The binding site on RlpA, a probable endolytic peptidoglycan transglycosylase from Bacteroidota, poses a problem of mixed chemistry. It is built largely from loops, with aromatic rings lying among acidic and basic side chains, so a binder has to cover greasy surface without leaving the neighbouring charges unpaired.

The target sequence is: MIITAIISVACSPVVRFAEKQGTATLKPNPNEPATAVAGQTFRGIASFYADKFHGNKTSSGEIFDMNGFTAAHRTLPFGTKVKVTNLKNGKSVIVRINDRGPFKEERIIDLSKAAAETIDMVNDGTADVEIKVLE

The starting design is a 64-residue minibinder: QPPLDAGERLLRETLQRAYDAGDLQVFEHTVLRFIPQNPEEKIQRQARYIEEMRARLLAKLAAQ

All structures and outcomes here come from computation, not from experiment. The binder meets the site with its first two helices and nearby loops. Each mutant is made from the running best and compared with it, and swap positions always refer to the binder.

The first mutant swaps V to W at position 26 and F to Y at position 34, both in helix 2. V26 rests against target K57 and T58, while F34 only grazes target F103. With both swaps in place, predicted binding rises sharply, and the mutant becomes the running best. The binder shifts, W26 lies against target S59 and hydrogen bonds to it, and Y34 settles onto F103. Binder Q37 also gains hydrogen bonds to target D110 and the K104 backbone. Rings with polar groups plausibly suit this mixed surface, though neither swap can be credited alone.

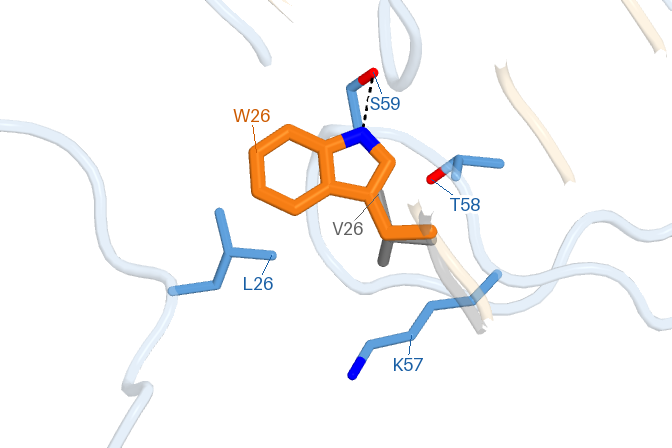
V to W at position 26 near target K57, T58 and S59, with the old binder laid onto the new pose, the old side chain gray, the new one orange and target residues blue. The close-ups each come from a single predicted structure, whose polar contacts are dashed; only those that persist from model to model count as bonds in the text.

Next is P to H at position 36, where the helix 2 proline has no lasting contact with the target. The prediction is that this swap strengthens binding greatly, and it is carried forward. In a shifted pose, H36 reaches target K52 and F53. The gain may come from covering that patch, from relieving the helix of a proline, or from both.

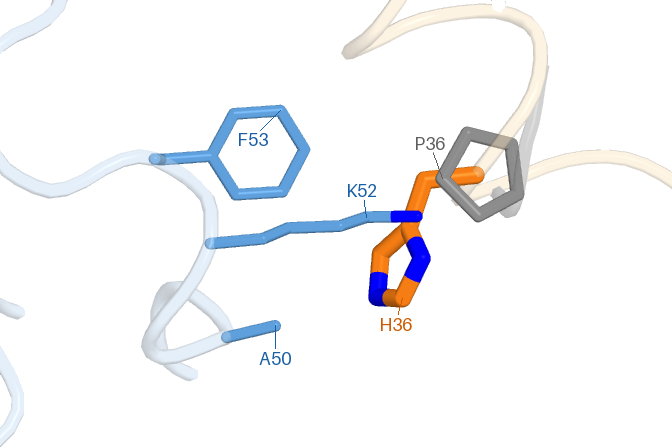
P to H at position 36 near target A50, K52 and F53, with the old binder laid onto the new pose.

Also in helix 2, T to V at position 30 comes with L to A at position 32. T30 sits on target F103, and L32 brushes target I3, F53 and N56. Assessed against the target, this mutant is predicted to bind more strongly than the running best, and both swaps are kept. The pose adjusts, with V30 still on F103 and A32 just reaching F53. Trading a hydroxyl for a methyl may suit the phenyl ring, but trimming the leucine could matter too.

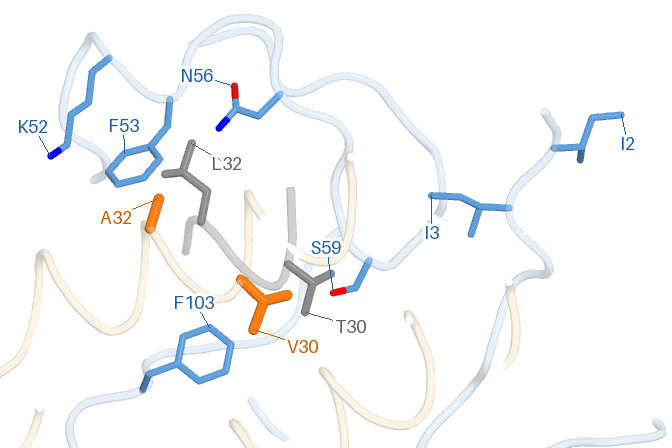
T to V at position 30 and L to A at position 32, with target I3, F53, N56 and F103.

In helix 1, L to F at position 11 is paired with E to L at position 13. L11 lightly touches target F103, and E13 lies against target L26. The pair goes down as probably neutral for predicted binding, so the running best stands. F11 meets F103 more fully and L13 stays on L26, but binder A6 loses its backbone hydrogen bond to target E105 and binder L10 leaves target R100. Gains and losses may cancel.

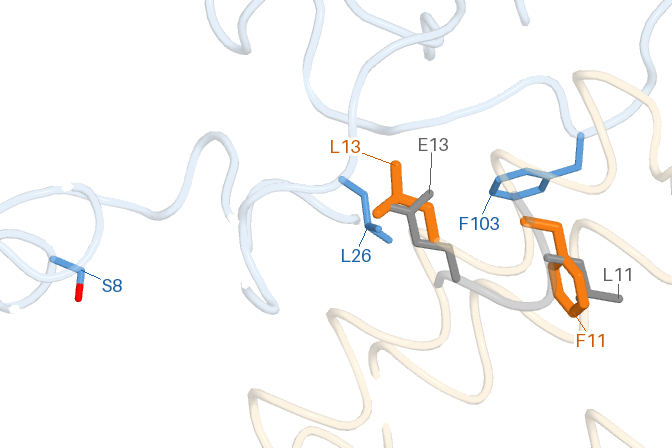
L to F at position 11 and E to L at position 13, with target S8, L26 and F103.

Another mutant combines G to N at position 7, in helix 1, with D to I at position 23, in the loop between the helices. G7 skims target F103, K104 and E105, and D23 forms a salt bridge with target K57. Bearing these swaps, the binder is predicted to bind far less strongly, and they are dropped. No reliable pose emerges. Isoleucine cannot pair with the lysine's charge, and asparagine may crowd a spot where glycine fits.

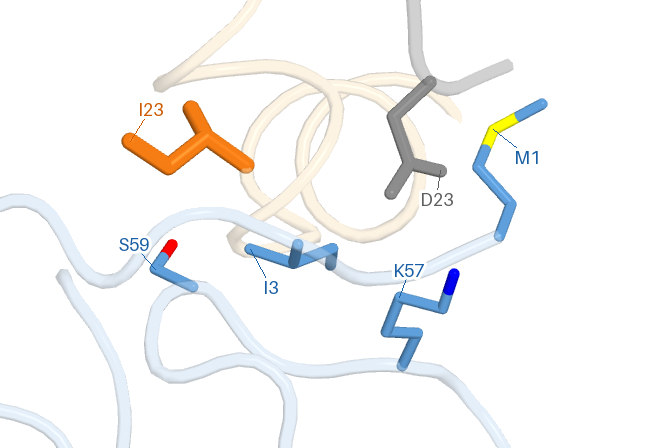
D to I at position 23, laid onto the earlier pose near target K57 and S59.

D to H at position 5 and D to M at position 23 replace two loop aspartates. D5 lies against the like-charged target E105, while D23 pairs with target K57. Computed binding trails that of the running best by a wide margin, and neither swap is kept. Again the binder cannot be placed with confidence. Both mutants lacking D23 fare badly, which points to the salt bridge, although each carries a second swap.

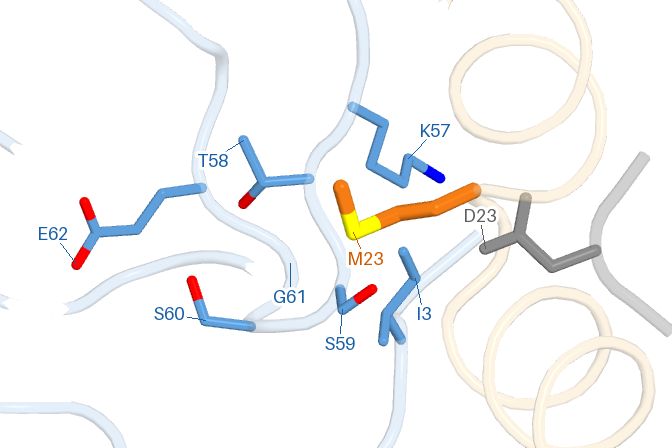
D to M at position 23, laid onto the earlier pose near target K57, T58 and S59.

Q to W at position 25 and W to Q at position 26 exchange neighbours in helix 2. Q25 leans on target K57, and W26 hydrogen bonds to target S59. With the exchange in place, predicted binding stays about level, and the running best is unchanged. The binder moves so that W25 covers target K57 and I63, while Q26 hydrogen bonds to the backbone of target T58 and S59. This stretch seems to accept either arrangement of ring and amide.

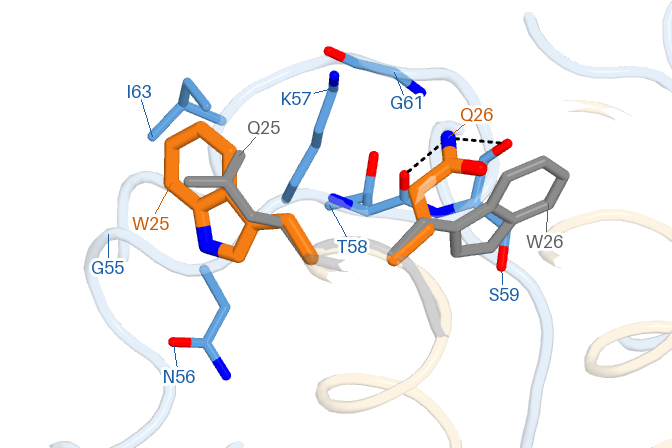
Q to W at position 25 and W to Q at position 26 near target K57, T58, S59 and I63, with the old binder laid onto the new pose.

R to K at position 17 comes with N to G at position 38. R17, in helix 1, grazes target A24 and L26, and N38, just past helix 2, hydrogen bonds to the backbone of target F103. The expectation is that these swaps weaken binding greatly, and they are set aside. The pose shifts, neither new residue holds a contact, and binder R33 loses its hydrogen bond to target Y49. Removal of the N38 amide is a plausible cause, but the lysine cannot be excluded.

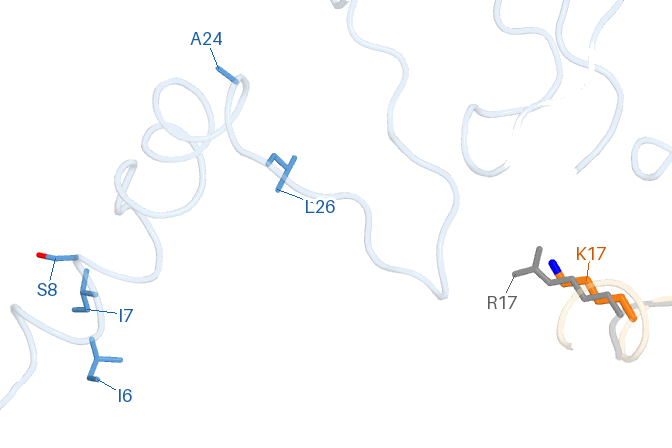
R to K at position 17, with target S8, A24 and L26.

R to W at position 33 and Q to W at position 37 alter one face of helix 2. R33 forms salt bridges with target D99 and D110, hydrogen bonds to target Y49 and the R100 backbone, and lies among target Y49, F53 and F103. Q37 hydrogen bonds to D110 and the F103 backbone. Modelled with the target, the mutant binds far less strongly than the running best and is discarded. It has no dependable pose, probably because bulky, neutral indoles cannot reproduce that polar network.

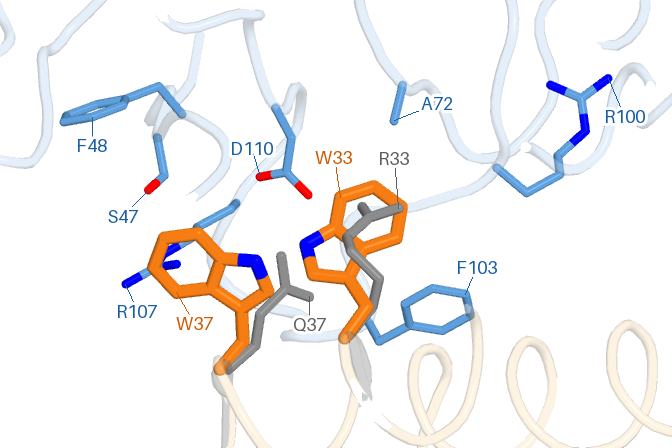
R to W at position 33 and Q to W at position 37, laid onto the earlier pose near target R100, F103 and D110.

Back in helix 1, L to D at position 11 joins R to K at position 17. The old contacts are light, L11 with target F103 and R17 with target A24 and L26. The computed verdict is a much worse binder, so the running best stays. No trustworthy pose is available to explain it. A carboxylate beside F103 could be costly, but K17 now appears in two poor mutants and may contribute.

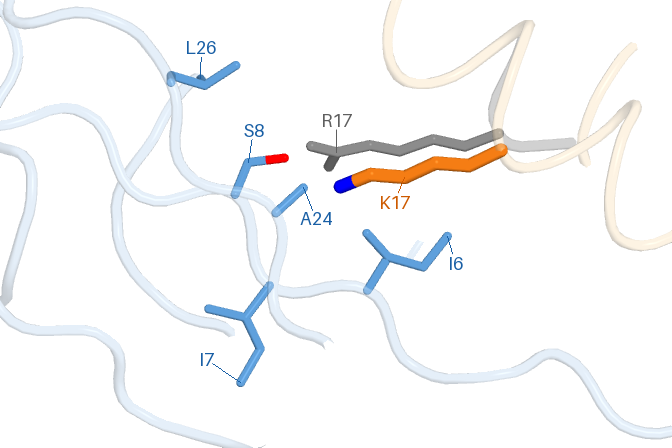
R to K at position 17, laid onto the earlier pose near target A24 and L26.

R to Q at position 9 accompanies L to Y at position 10, both in helix 1. R9 has no regular partner, whereas L10 nestles among target R74, R100, G101 and F103. Carrying these swaps, the binder is expected to hold the target far more weakly, and they are not kept. Q9 makes no lasting contact. Y10 hydrogen bonds to the R74 backbone but gives up R100 and G101, and binder D5 and A6 lose contacts with target E105. Tyrosine may be too large for this niche.

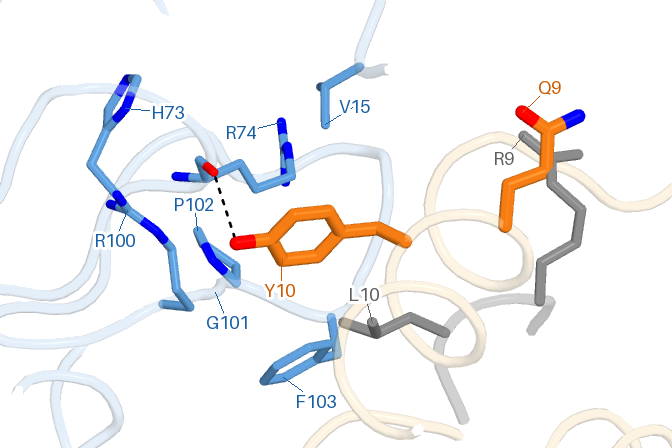
R to Q at position 9 and L to Y at position 10, with target R74, R100, G101 and F103.

Y to F at position 34 is tried with H to Q at position 36. Y34 rests on target F103, and H36 on target K52 and F53. Predicted binding resembles that of the running best, which is retained. F34 stays on F103, Q36 keeps F53 but not K52, and binder A32 closes in on F53. Neither the tyrosine hydroxyl nor the histidine ring appears essential here.

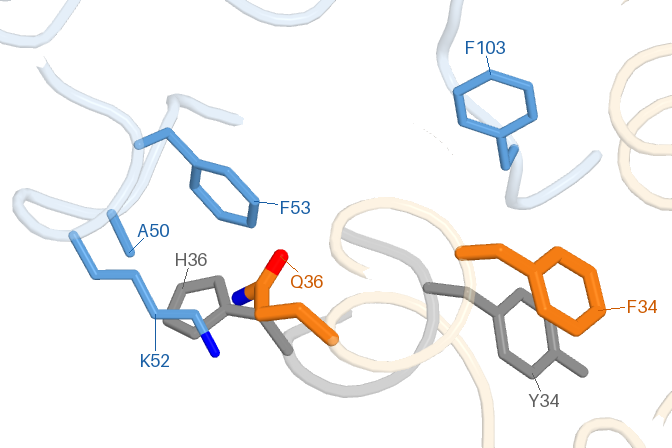
Y to F at position 34 and H to Q at position 36, with target K52, F53 and F103.

L to V at position 10 shortens the side chain that touches target R74, R100, G101 and F103. With valine in place, modelled binding holds roughly level, and the swap is not adopted. In a shifted pose, V10 keeps R74 and F103, while binder R33 loses its hydrogen bond to target Y49. A smaller aliphatic group apparently suffices, and that hydrogen bond seems dispensable.

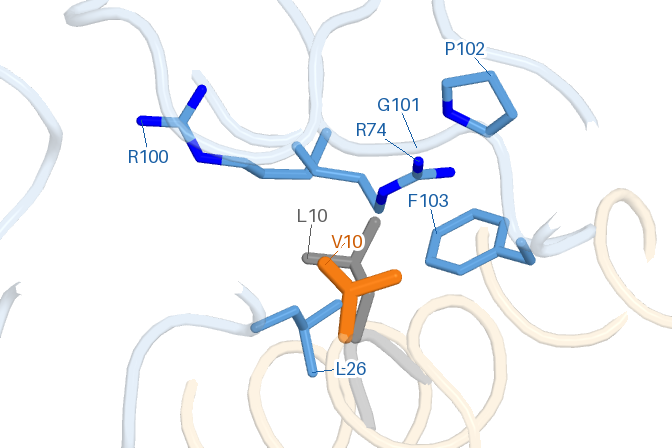
L to V at position 10 near target R74, R100, G101 and F103, with the old binder laid onto the new pose.

E to L at position 28 changes a helix 2 residue with no persistent target contact. The prediction is that binding is essentially unchanged, and the running best keeps E28. The pose moves, but L28 finds no partner either, which probably explains the indifference.

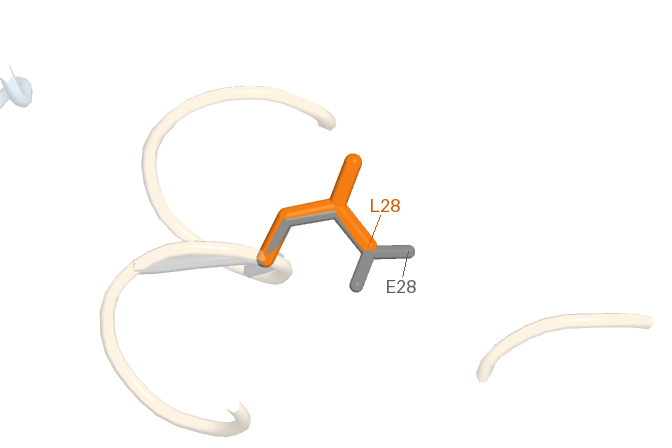
E to L at position 28, with the old binder laid onto the new pose and no target residue near enough to draw.

G to F at position 22 is combined with R to Y at position 33. G22 is a loop residue without a regular partner, and R33 bridges target D99 and D110. In the computed complex, this mutant binds less strongly than the running best, and it is dropped. The binder shifts, with F22 still unengaged. Y33 lies against target Y49, A72, G101 and F103 and hydrogen bonds to D110, but both salt bridges are gone. Ring packing probably cannot repay the lost charge.

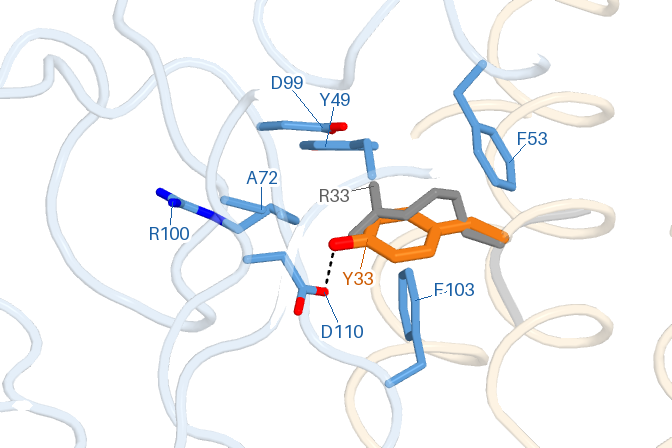
R to Y at position 33 near target Y49, D99, F103 and D110, with the old binder laid onto the new pose.

V to I at position 30 enlarges a side chain resting on target F103. The swap counts as probably neutral for computed binding, and valine stays. I30 keeps the same partner, and binder T14 picks up target R100. There seems to be room for the extra carbon but little reward for it.

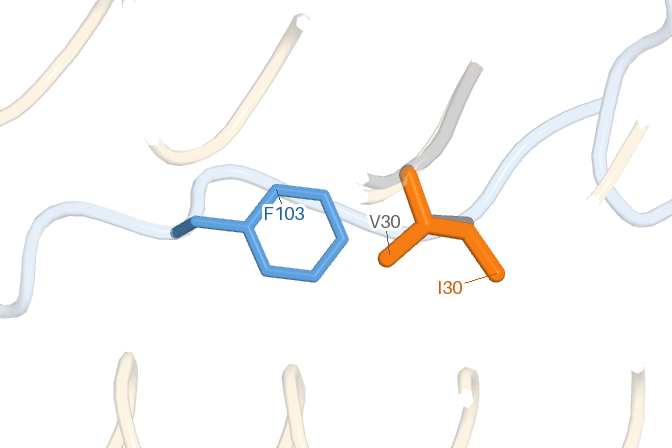
V to I at position 30 beside target F103, with the old binder laid onto the new pose.

L to Y at position 10 is now paired with H to E at position 36. L10 contacts target R74, R100, G101 and F103, and H36 contacts target K52 and F53. Bearing both swaps, the binder is predicted to bind far less strongly, and neither is kept. Y10 again hydrogen bonds to the R74 backbone and loses G101, while E36 touches only F53. Tyrosine is common to two large losses and is the likelier cause, though glutamate may add to this one.

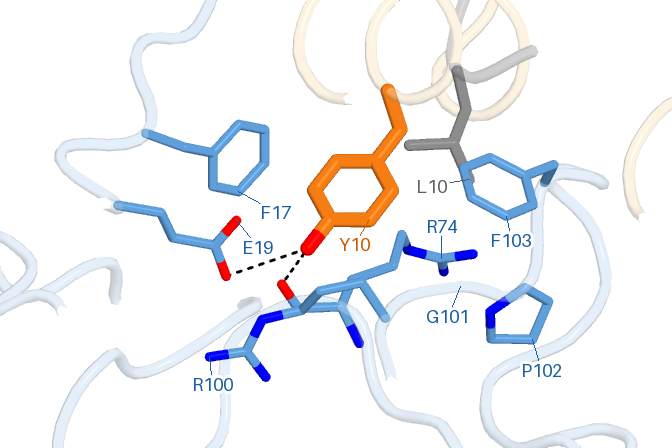
L to Y at position 10, with target R74, R100, G101 and F103.

H to W at position 36 comes with Q to E at position 37. H36 lies on target K52 and F53, and Q37 hydrogen bonds to target D110 and the F103 backbone. Expected binding is close to that of the running best, which remains in place. W36 extends to target A50, and E37 hydrogen bonds to the backbone of target F103 and K104 but brings its charge near D110. Repulsion may offset the added contacts.

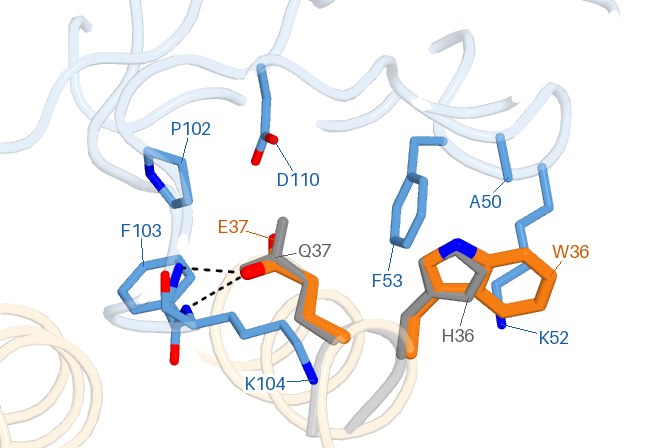
H to W at position 36 and Q to E at position 37, with target A50, K52, F53, F103, K104 and D110.

The best design overall is the third mutant, which carries W26, V30, A32, Y34 and H36. Its modelled interface is confident, and it is predicted to bind far better than the start.

Its sequence is: QPPLDAGERLLRETLQRAYDAGDLQWFEHVVARYIHQNPEEKIQRQARYIEEMRARLLAKLAAQ

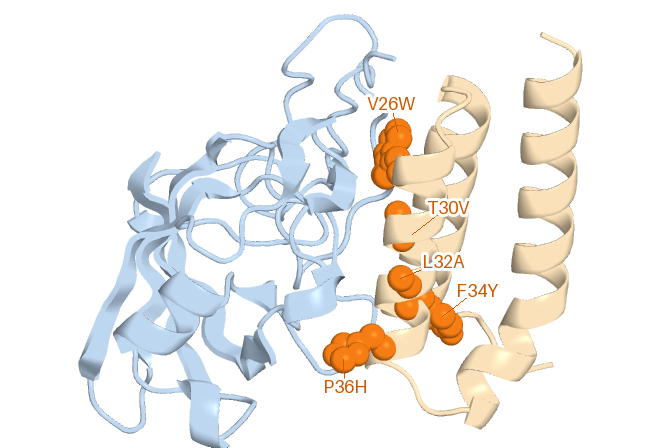
The whole final complex, with the target pale blue, the binder pale orange and side chains that differ from the start as orange spheres.

The predictions favor a binder that pairs the target's charges and surrounds target F103 with nonpolar side chains. Arginine at binder position 33 appears central, reaching between aromatic rings to target D99 and D110. Binder D23 pairs with target K57, binder H29 hydrogen bonds to target N56 and D99, and binder Q37 and N38 hold the F103 backbone. The case for these polar residues rests on modelled contacts and paired swaps, and H29 is never varied.

Around target F103, the favored binder side chains are leucine or valine at position 10, valine or isoleucine at 30, and tyrosine or phenylalanine at 34. Position 26 suits a residue that can hydrogen bond to target S59. Position 36 does better with histidine against target F53 than with proline, and glutamine and tryptophan are tolerated there in paired swaps.

The predictions argue against an aromatic replacement for binder R33, a hydrophobic one for D23, and tyrosine at position 10, even though it adds a hydrogen bond. With less certainty about which swap is responsible, they also disfavor aspartate at position 11, lysine at 17 and glycine at 38.